Shaping a minibinder for a fungal CENP-V/GFA domain

The target is a CENP-V/GFA domain-containing protein from the Agaricales, possibly just one domain of it: MSEPVTVKHTLDGSCHCGAVKFVAKDVDLTKIGRCNCTLCNMSGRIGVFVKEGDLTLIKSDGAPLPLHIDSASARNDNGFPPELTVYDARGPQHHFCNKCGIHVFNIADIKEFGGINISANLLCFDLKKVGKDVKDVSEPSKMTYMDGRSDTWAQRKGKPWAGGVW

The starting design is a 77-residue minibinder: GESLFSKEIIKERLKQMMAIVFLYMKIKGFENVKKIEVEIYETNGKLYFEFEITFEDGNMLFLMLVFDPKNGFKPPF

Predicted starting complex, target first:
């Protein structure tokens, strides 16, 4: 049988101080990229796609809290860590830890992606636990690059767009 | 089987999604397709069509089209 097999991972993630913890299931580590917008450049983040419904927050008592994105208030009401804060970049909802400053994931409604899309900060995940080295996963030739300055999320290059940082 | 979507439904929706992809490319001015790859999967009661399109000039296009039997299809434009 010669069918290609896409390897999917369950990844444990956190901010630097540990106040914000999460799990992403069914992650395809070949779906990694960088955006050239000023927020992503200033954050220094490498994004990895996570499907709606596949991201789960871990509450302080260790219990899972699935992240449901039907409204920002519902997402913020039940057991969410007080350190998880949202910056609304005129649509995209950038989530970060307000204690240590680490950007953990972005949630946006992108019609080219069928609606709600999650872009998690790759470097917040424990890649060693799944046998991956961040250097190998995030090699520049393996990533795709988005032109967020032009709001053209579907169009990709194998190299950074103008204004982008590798 | 286990799927919410029959093989016939998946085939019909794939035809629809391909038509939308080509329309998107025409409207946005993408030409000279080198390769189209699609991954089709079902999760959370929805049927997903992930397209990765490579063009002869090295540009790429990523589209994820979703069929939700409850709410229908959401166009990418």

The site spans two stretches of the target, one around Glu112, Phe113 and Gly114, the other from Ala154 to Lys157. The binder's third strand, from Met60 to Val66, runs along both and forms backbone hydrogen bonds with them. To one side, the binder's first two strands face a charged patch that includes the target's Lys8, Lys31, Lys51 and Glu52.

All the structures and changes in binding described here are predictions, and none was measured. Each trial is made on, and compared with, the best design so far, called the baseline. Mutations are always in the binder.

Trial 1 changes Tyr24 to Arg, which is predicted to be very damaging. Tyr24 sits on the binder's first helix, where it rests against the target's Glu112 and hydrogen bonds to it. Arginine might seem a natural partner for a glutamate, yet the model finds no convincing way to dock this variant. The flat, uncharged ring probably supplies a fit that a flexible, charged chain cannot.

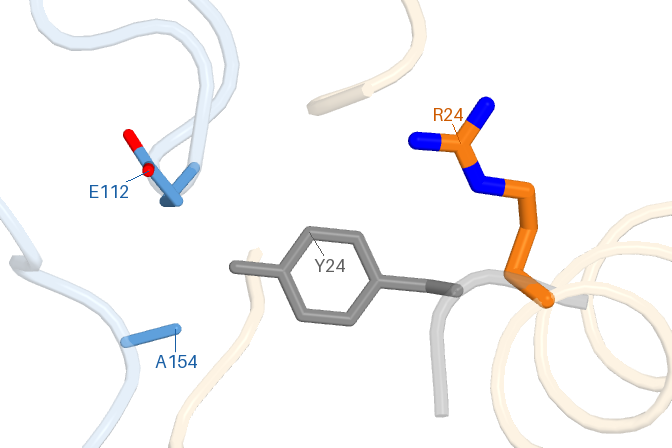
Tyr24 to Arg near the target's Glu112 and Ala154, with the old side chain in gray, the new one in orange and target residues in blue. Here and below, any dashes link polar atoms that lie close in one sampled model; the text follows the consensus of the predictions, so the two can differ.

Trial 2 changes Lys74 to His, and the design ranks far lower. This lysine lies in a loop near the end of the binder and only grazes the target's Gly114. With histidine, which is shorter and mostly uncharged, the placement of the whole binder becomes uncertain. So faint a contact does not explain so large an effect.

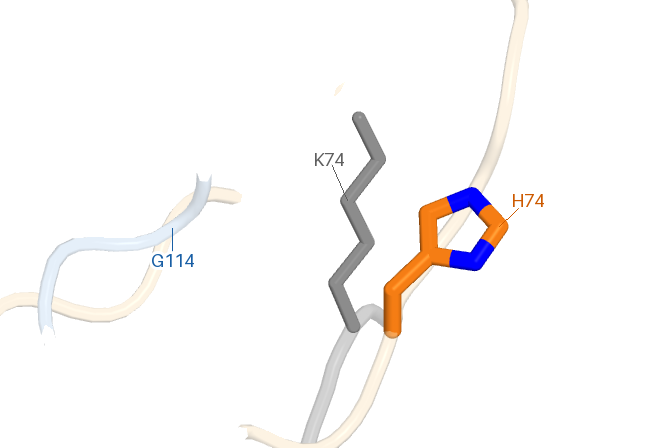
Lys74 to His beside the target's Gly114.

In trial 3, Leu63 to His leaves the design much less likely to bind, by the model. Leu63 belongs to the third strand and leans on the target's Glu112, and no reliable complex emerges without it. A polar ring may be a poor substitute for a greasy, branched side chain in the middle of the interface.

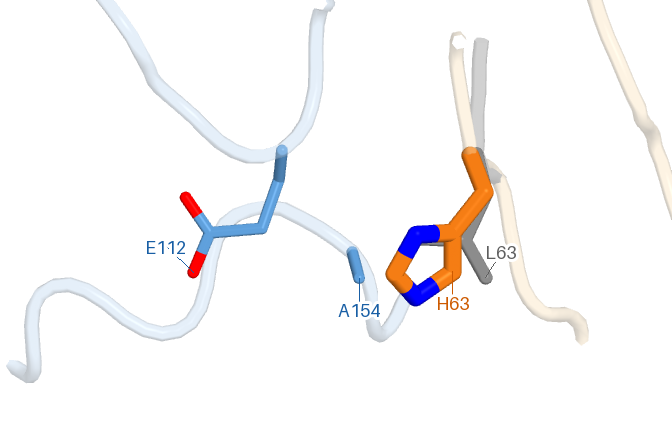
Leu63 to His, with the target's Glu112 and Ala154.

Trial 4 changes Lys74 to Ala and is expected to hurt, though less than histidine does. Alanine makes no lasting contact with the target. Elsewhere, the binder's Leu63 gains packing against the target's Ala154, while the binder's Asn44 loses its hydrogen bond to the backbone of the target's Glu52. Trimming the lysine seems to shift how the binder sits.

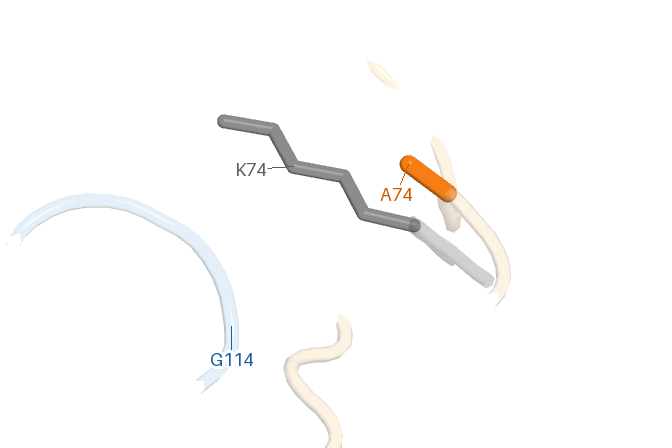
Lys74 to Ala next to the target's Gly114.

Trial 5, Lys74 to Glu, ranks far below the baseline. The light touch on the target's Gly114 gives way to a complex the model cannot place with confidence. Histidine, alanine and glutamate all lack lysine's long, positively charged side chain, so its reach or charge may matter more than its contacts suggest.

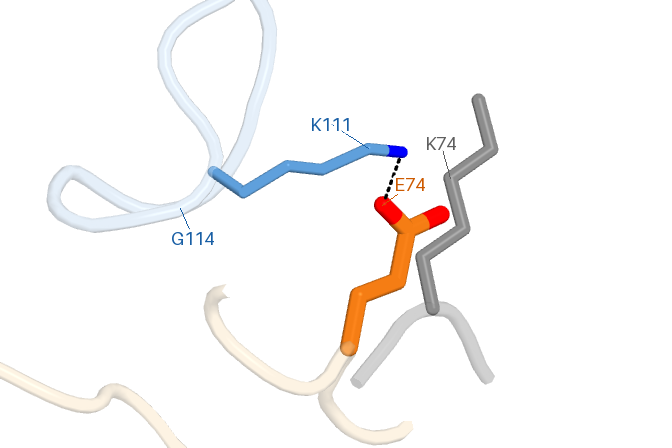
Lys74 to Glu, with the target's Lys111 and Gly114.

Trial 6 combines Tyr24 to His with Met60 to Arg, a pair predicted to be severely damaging. No dependable binding arrangement is found. Histidine keeps a ring at position 24 but lacks tyrosine's reach toward the target's Glu112. Met60, on the third strand, lies against the target's Thr144, Arg156 and Lys157, so arginine would bring a positive charge to an already positive spot. Either mutation could be responsible.

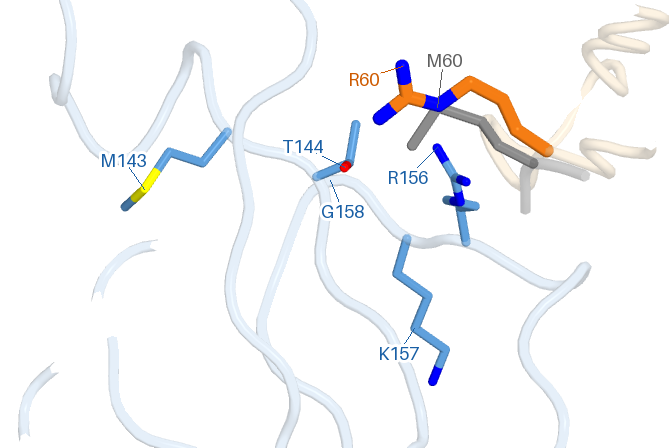
Met60 to Arg among the target's Met143, Thr144, Arg156, Lys157 and Gly158.

Trial 7 changes Asn44 to Ile, which is predicted to be advantageous. In the loop between the binder's first two strands, asparagine hydrogen bonds to the backbone of the target's Glu52. Isoleucine packs against that residue instead, and the binder's Tyr48 gains a hydrogen bond to it. Glutamate has a short hydrocarbon stem as well as a charged tip, so a nonpolar neighbor and a polar one may suit it together. Ile44 joins the baseline.

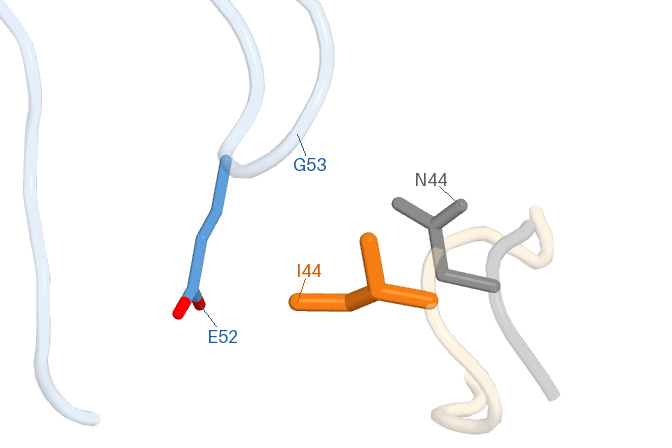
Asn44 to Ile beside the target's Glu52 and Gly53.

Trial 8 pairs Tyr41 to Phe with Val66 to Met, and the result ranks much lower. On the first strand, phenylalanine loses the hydroxyl but still lies against the target's Lys51. On the third, valine sits snugly on the target's Gly114, whereas methionine hardly reaches it. A compact, branched side chain may fit that spot better, but the two mutations are not tested separately.

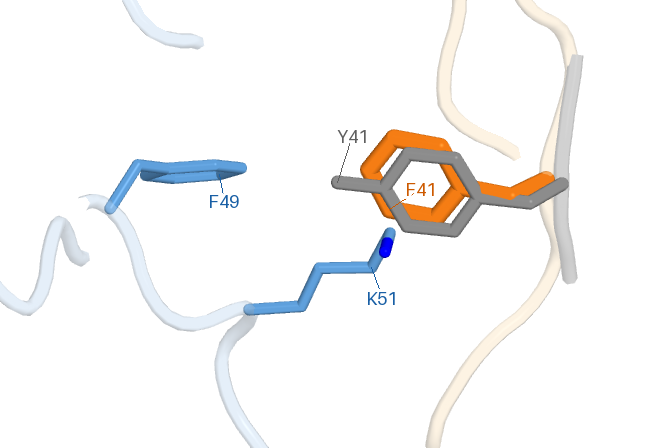
Tyr41 to Phe, with the target's Phe49 and Lys51.

In trial 9, Tyr48 to Met and Pro76 to Ala together make binding far less likely, by the model. The variant has no trustworthy docked structure. Methionine on the second strand cannot reproduce Tyr48's hydrogen bond to the target's Glu52. Pro76 only brushes the target's Lys111 and Glu112, although it may stiffen the binder's tail. The blame cannot be assigned to one or the other.

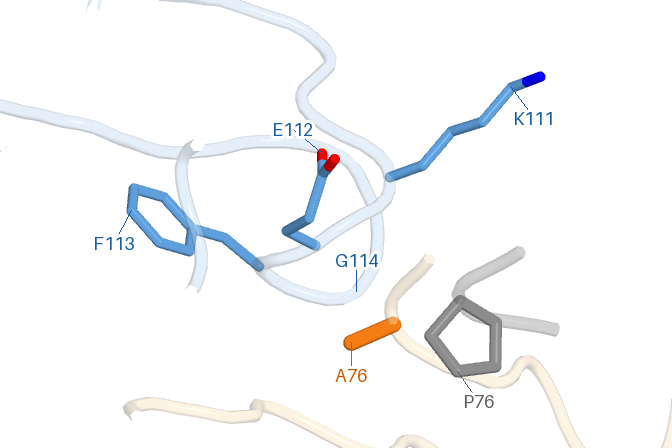
Pro76 to Ala near the target's Lys111, Glu112, Phe113 and Gly114.

Trial 10 changes Met64 to Arg, and it is expected to help. On the third strand, arginine keeps methionine's packing against the target's Phe49 and Phe113, along with the backbone hydrogen bonds to Glu112 and Gly114. It adds hydrogen bonds to the target's Asn117 and to the backbone of Phe113. Its long stem appears to do methionine's job while its tip reaches polar partners. Elsewhere, the binder's Glu39 gains a salt bridge with the target's Lys31, and the binder's Met60 loses touch with Thr144 on the target. Arg64 is carried forward.

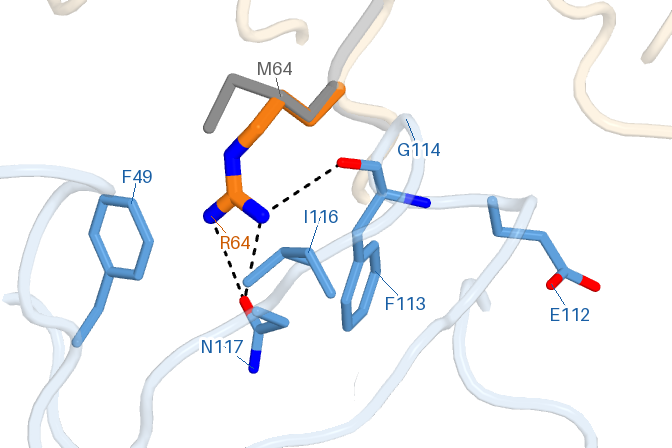
Met64 to Arg, with the target's Phe49, Phe113, Asn117 and their neighbors.

Trial 11 makes Phe30 to Leu and Asn59 to Asp, which together are expected to hurt badly. Phe30, in a loop, rests on the target's Gln155, and the smaller leucine fails to hold that contact. Asp59, on the third strand, only skims the target's Arg156 and Lys157, much as asparagine does, and forms no salt bridge despite its charge. Salt bridges reshuffle elsewhere, and the binder's Tyr24 stops packing on the target's Glu112. Losing the ring at position 30 is a plausible cause, though it is not isolated.

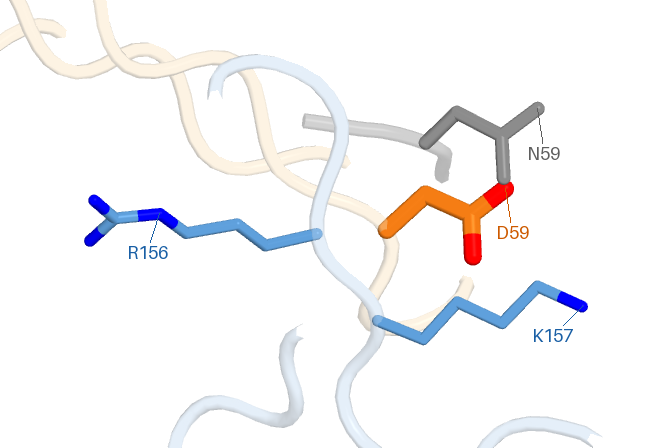
Asn59 to Asp near the target's Arg156 and Lys157.

Trial 12, Pro75 to Thr, is predicted to be tolerated, with essentially no change in rank. Both residues make only glancing contact with the target's Lys111 from the binder's last loop, so there seems little to gain or lose. The baseline keeps its proline.

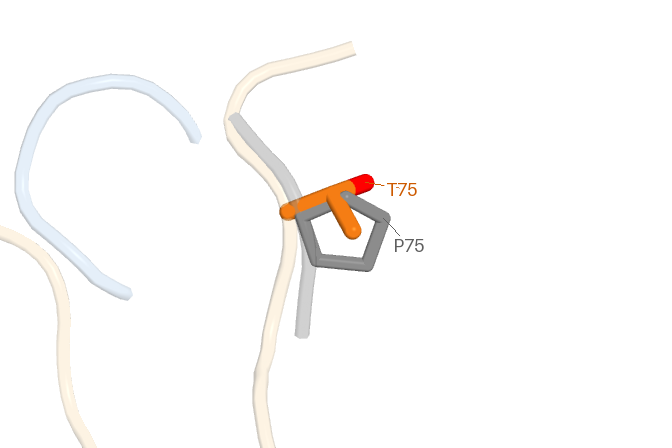
Pro75 to Thr, with no target residue close enough to be drawn.

Trial 13 combines the binder's Glu52 to Asp with Pro75 to Thr, and the design ranks higher. In the baseline, this second-strand glutamate no longer holds a steady contact, whereas the shorter aspartate forms a salt bridge with the target's Lys31. Thr75 still only skims the target's Lys111. The binder's Glu39, Phe62 and Lys74 also gain contacts with the target's Lys51, Phe49 and Gly115, respectively. Since Thr75 alone makes no difference, aspartate is the likely source of the gain, perhaps because it holds its charge in a better position. Both mutations enter the baseline.

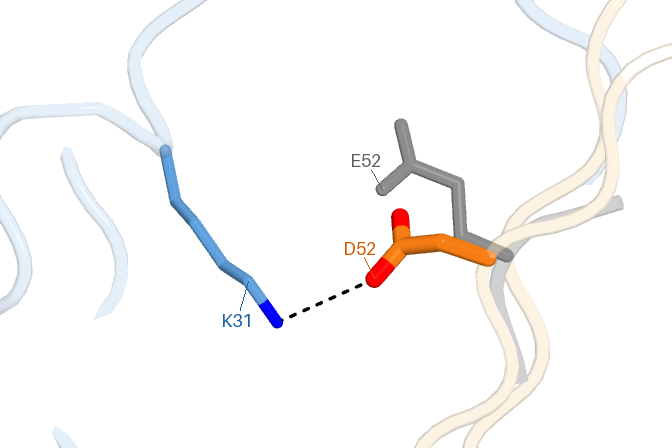
The binder's Glu52 to Asp, facing the target's Lys31.

Trial 14 changes Ile20 to Val and ranks about level with the baseline. Neither side chain has a persistent contact with the target, and the first helix apparently accepts a slightly smaller nonpolar residue here. Ile20 stays.

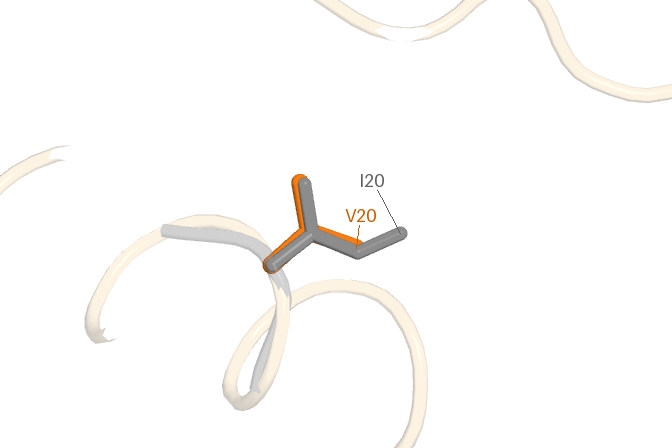
Ile20 to Val, with no target residue near enough to be shown.

With Tyr24 to Glu in trial 15, the design is far less likely to bind, by the model. The tyrosine now packs on the target's Glu112 and Ala154, and glutamate holds on to neither. Salt bridges present in this baseline also vanish, from the binder's Lys46 to the target's Glu52 and from the binder's Lys74 to the target's Asp109. Repulsion from Glu112 may contribute, but arginine fares badly here too, so loss of the large ring is the simpler inference.

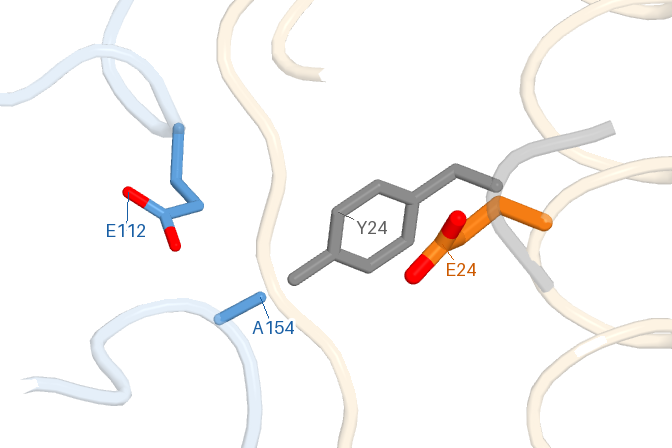
Tyr24 to Glu, with the target's Glu112 and Ala154.

Trial 16 joins Phe30 to Glu with Arg64 to Lys, and the pair is predicted to be strongly damaging. Glu30 trades packing on the target's Gln155 for a hydrogen bond to it. Lys64 retains the strand's backbone pairing and the packing on the target's Phe113, but loses arginine's hydrogen bonds to Asn117 and the Phe113 backbone. The binder's Lys74 also lets go of the target's Asp109 and Gly115. Positive charge alone does not reproduce arginine's contacts, though either mutation might account for the drop.

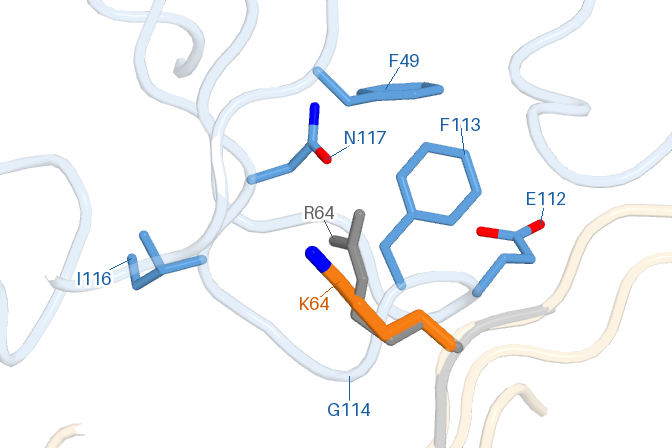
Arg64 to Lys, with the target's Phe49, Phe113, Asn117 and surrounding residues.

The best design comes from trial 13 and carries Asn44 to Ile, Glu52 to Asp, Met64 to Arg and Pro75 to Thr. It ranks far above the starting design, with a confidently predicted interface.

Its sequence is: GESLFSKEIIKERLKQMMAIVFLYMKIKGFENVKKIEVEIYETIGKLYFEFDITFEDGNMLFLRLVFDPKNGFKTPF

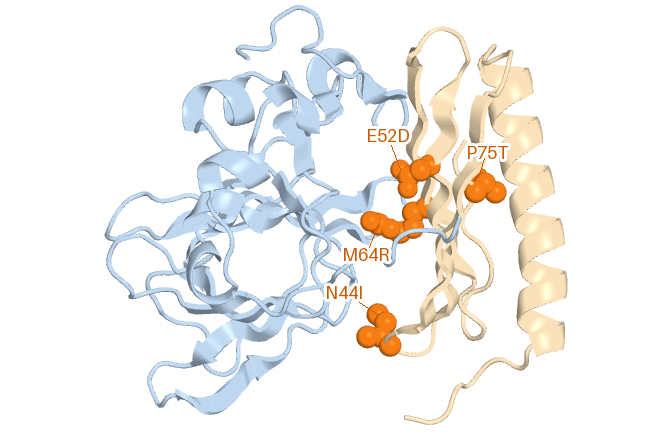
The final complex, with the target in pale blue, the binder in pale orange and side chains that differ from the start as orange spheres.

For this target, the predictions favor a binder strand that pairs with the backbone at Glu112, Gly114, Ala154 and Arg156. In the best design, that strand presents nonpolar Met60, Leu61, Phe62, Leu63 and Val66, plus an arginine at 64 that can both pack and hydrogen bond. Around it, the model prefers the binder's Tyr24 against the target's Glu112 and Ala154, and the binder's Lys74 within reach of the target's Asp109. The target's Glu52 is well served by the binder's nonpolar Ile44 alongside Tyr48 and Lys46. The target's Lys31 draws acidic partners, with aspartate apparently preferred at binder position 52.

The predictions argue against a charged residue at binder position 24, histidine at 63, and replacing Lys74. More tentatively, because they change only in pairs, the binder's Phe30, Tyr41, Tyr48, Met60, Val66 and Pro76 are worth keeping. Binder positions 20 and 75 appear to have some room for variation.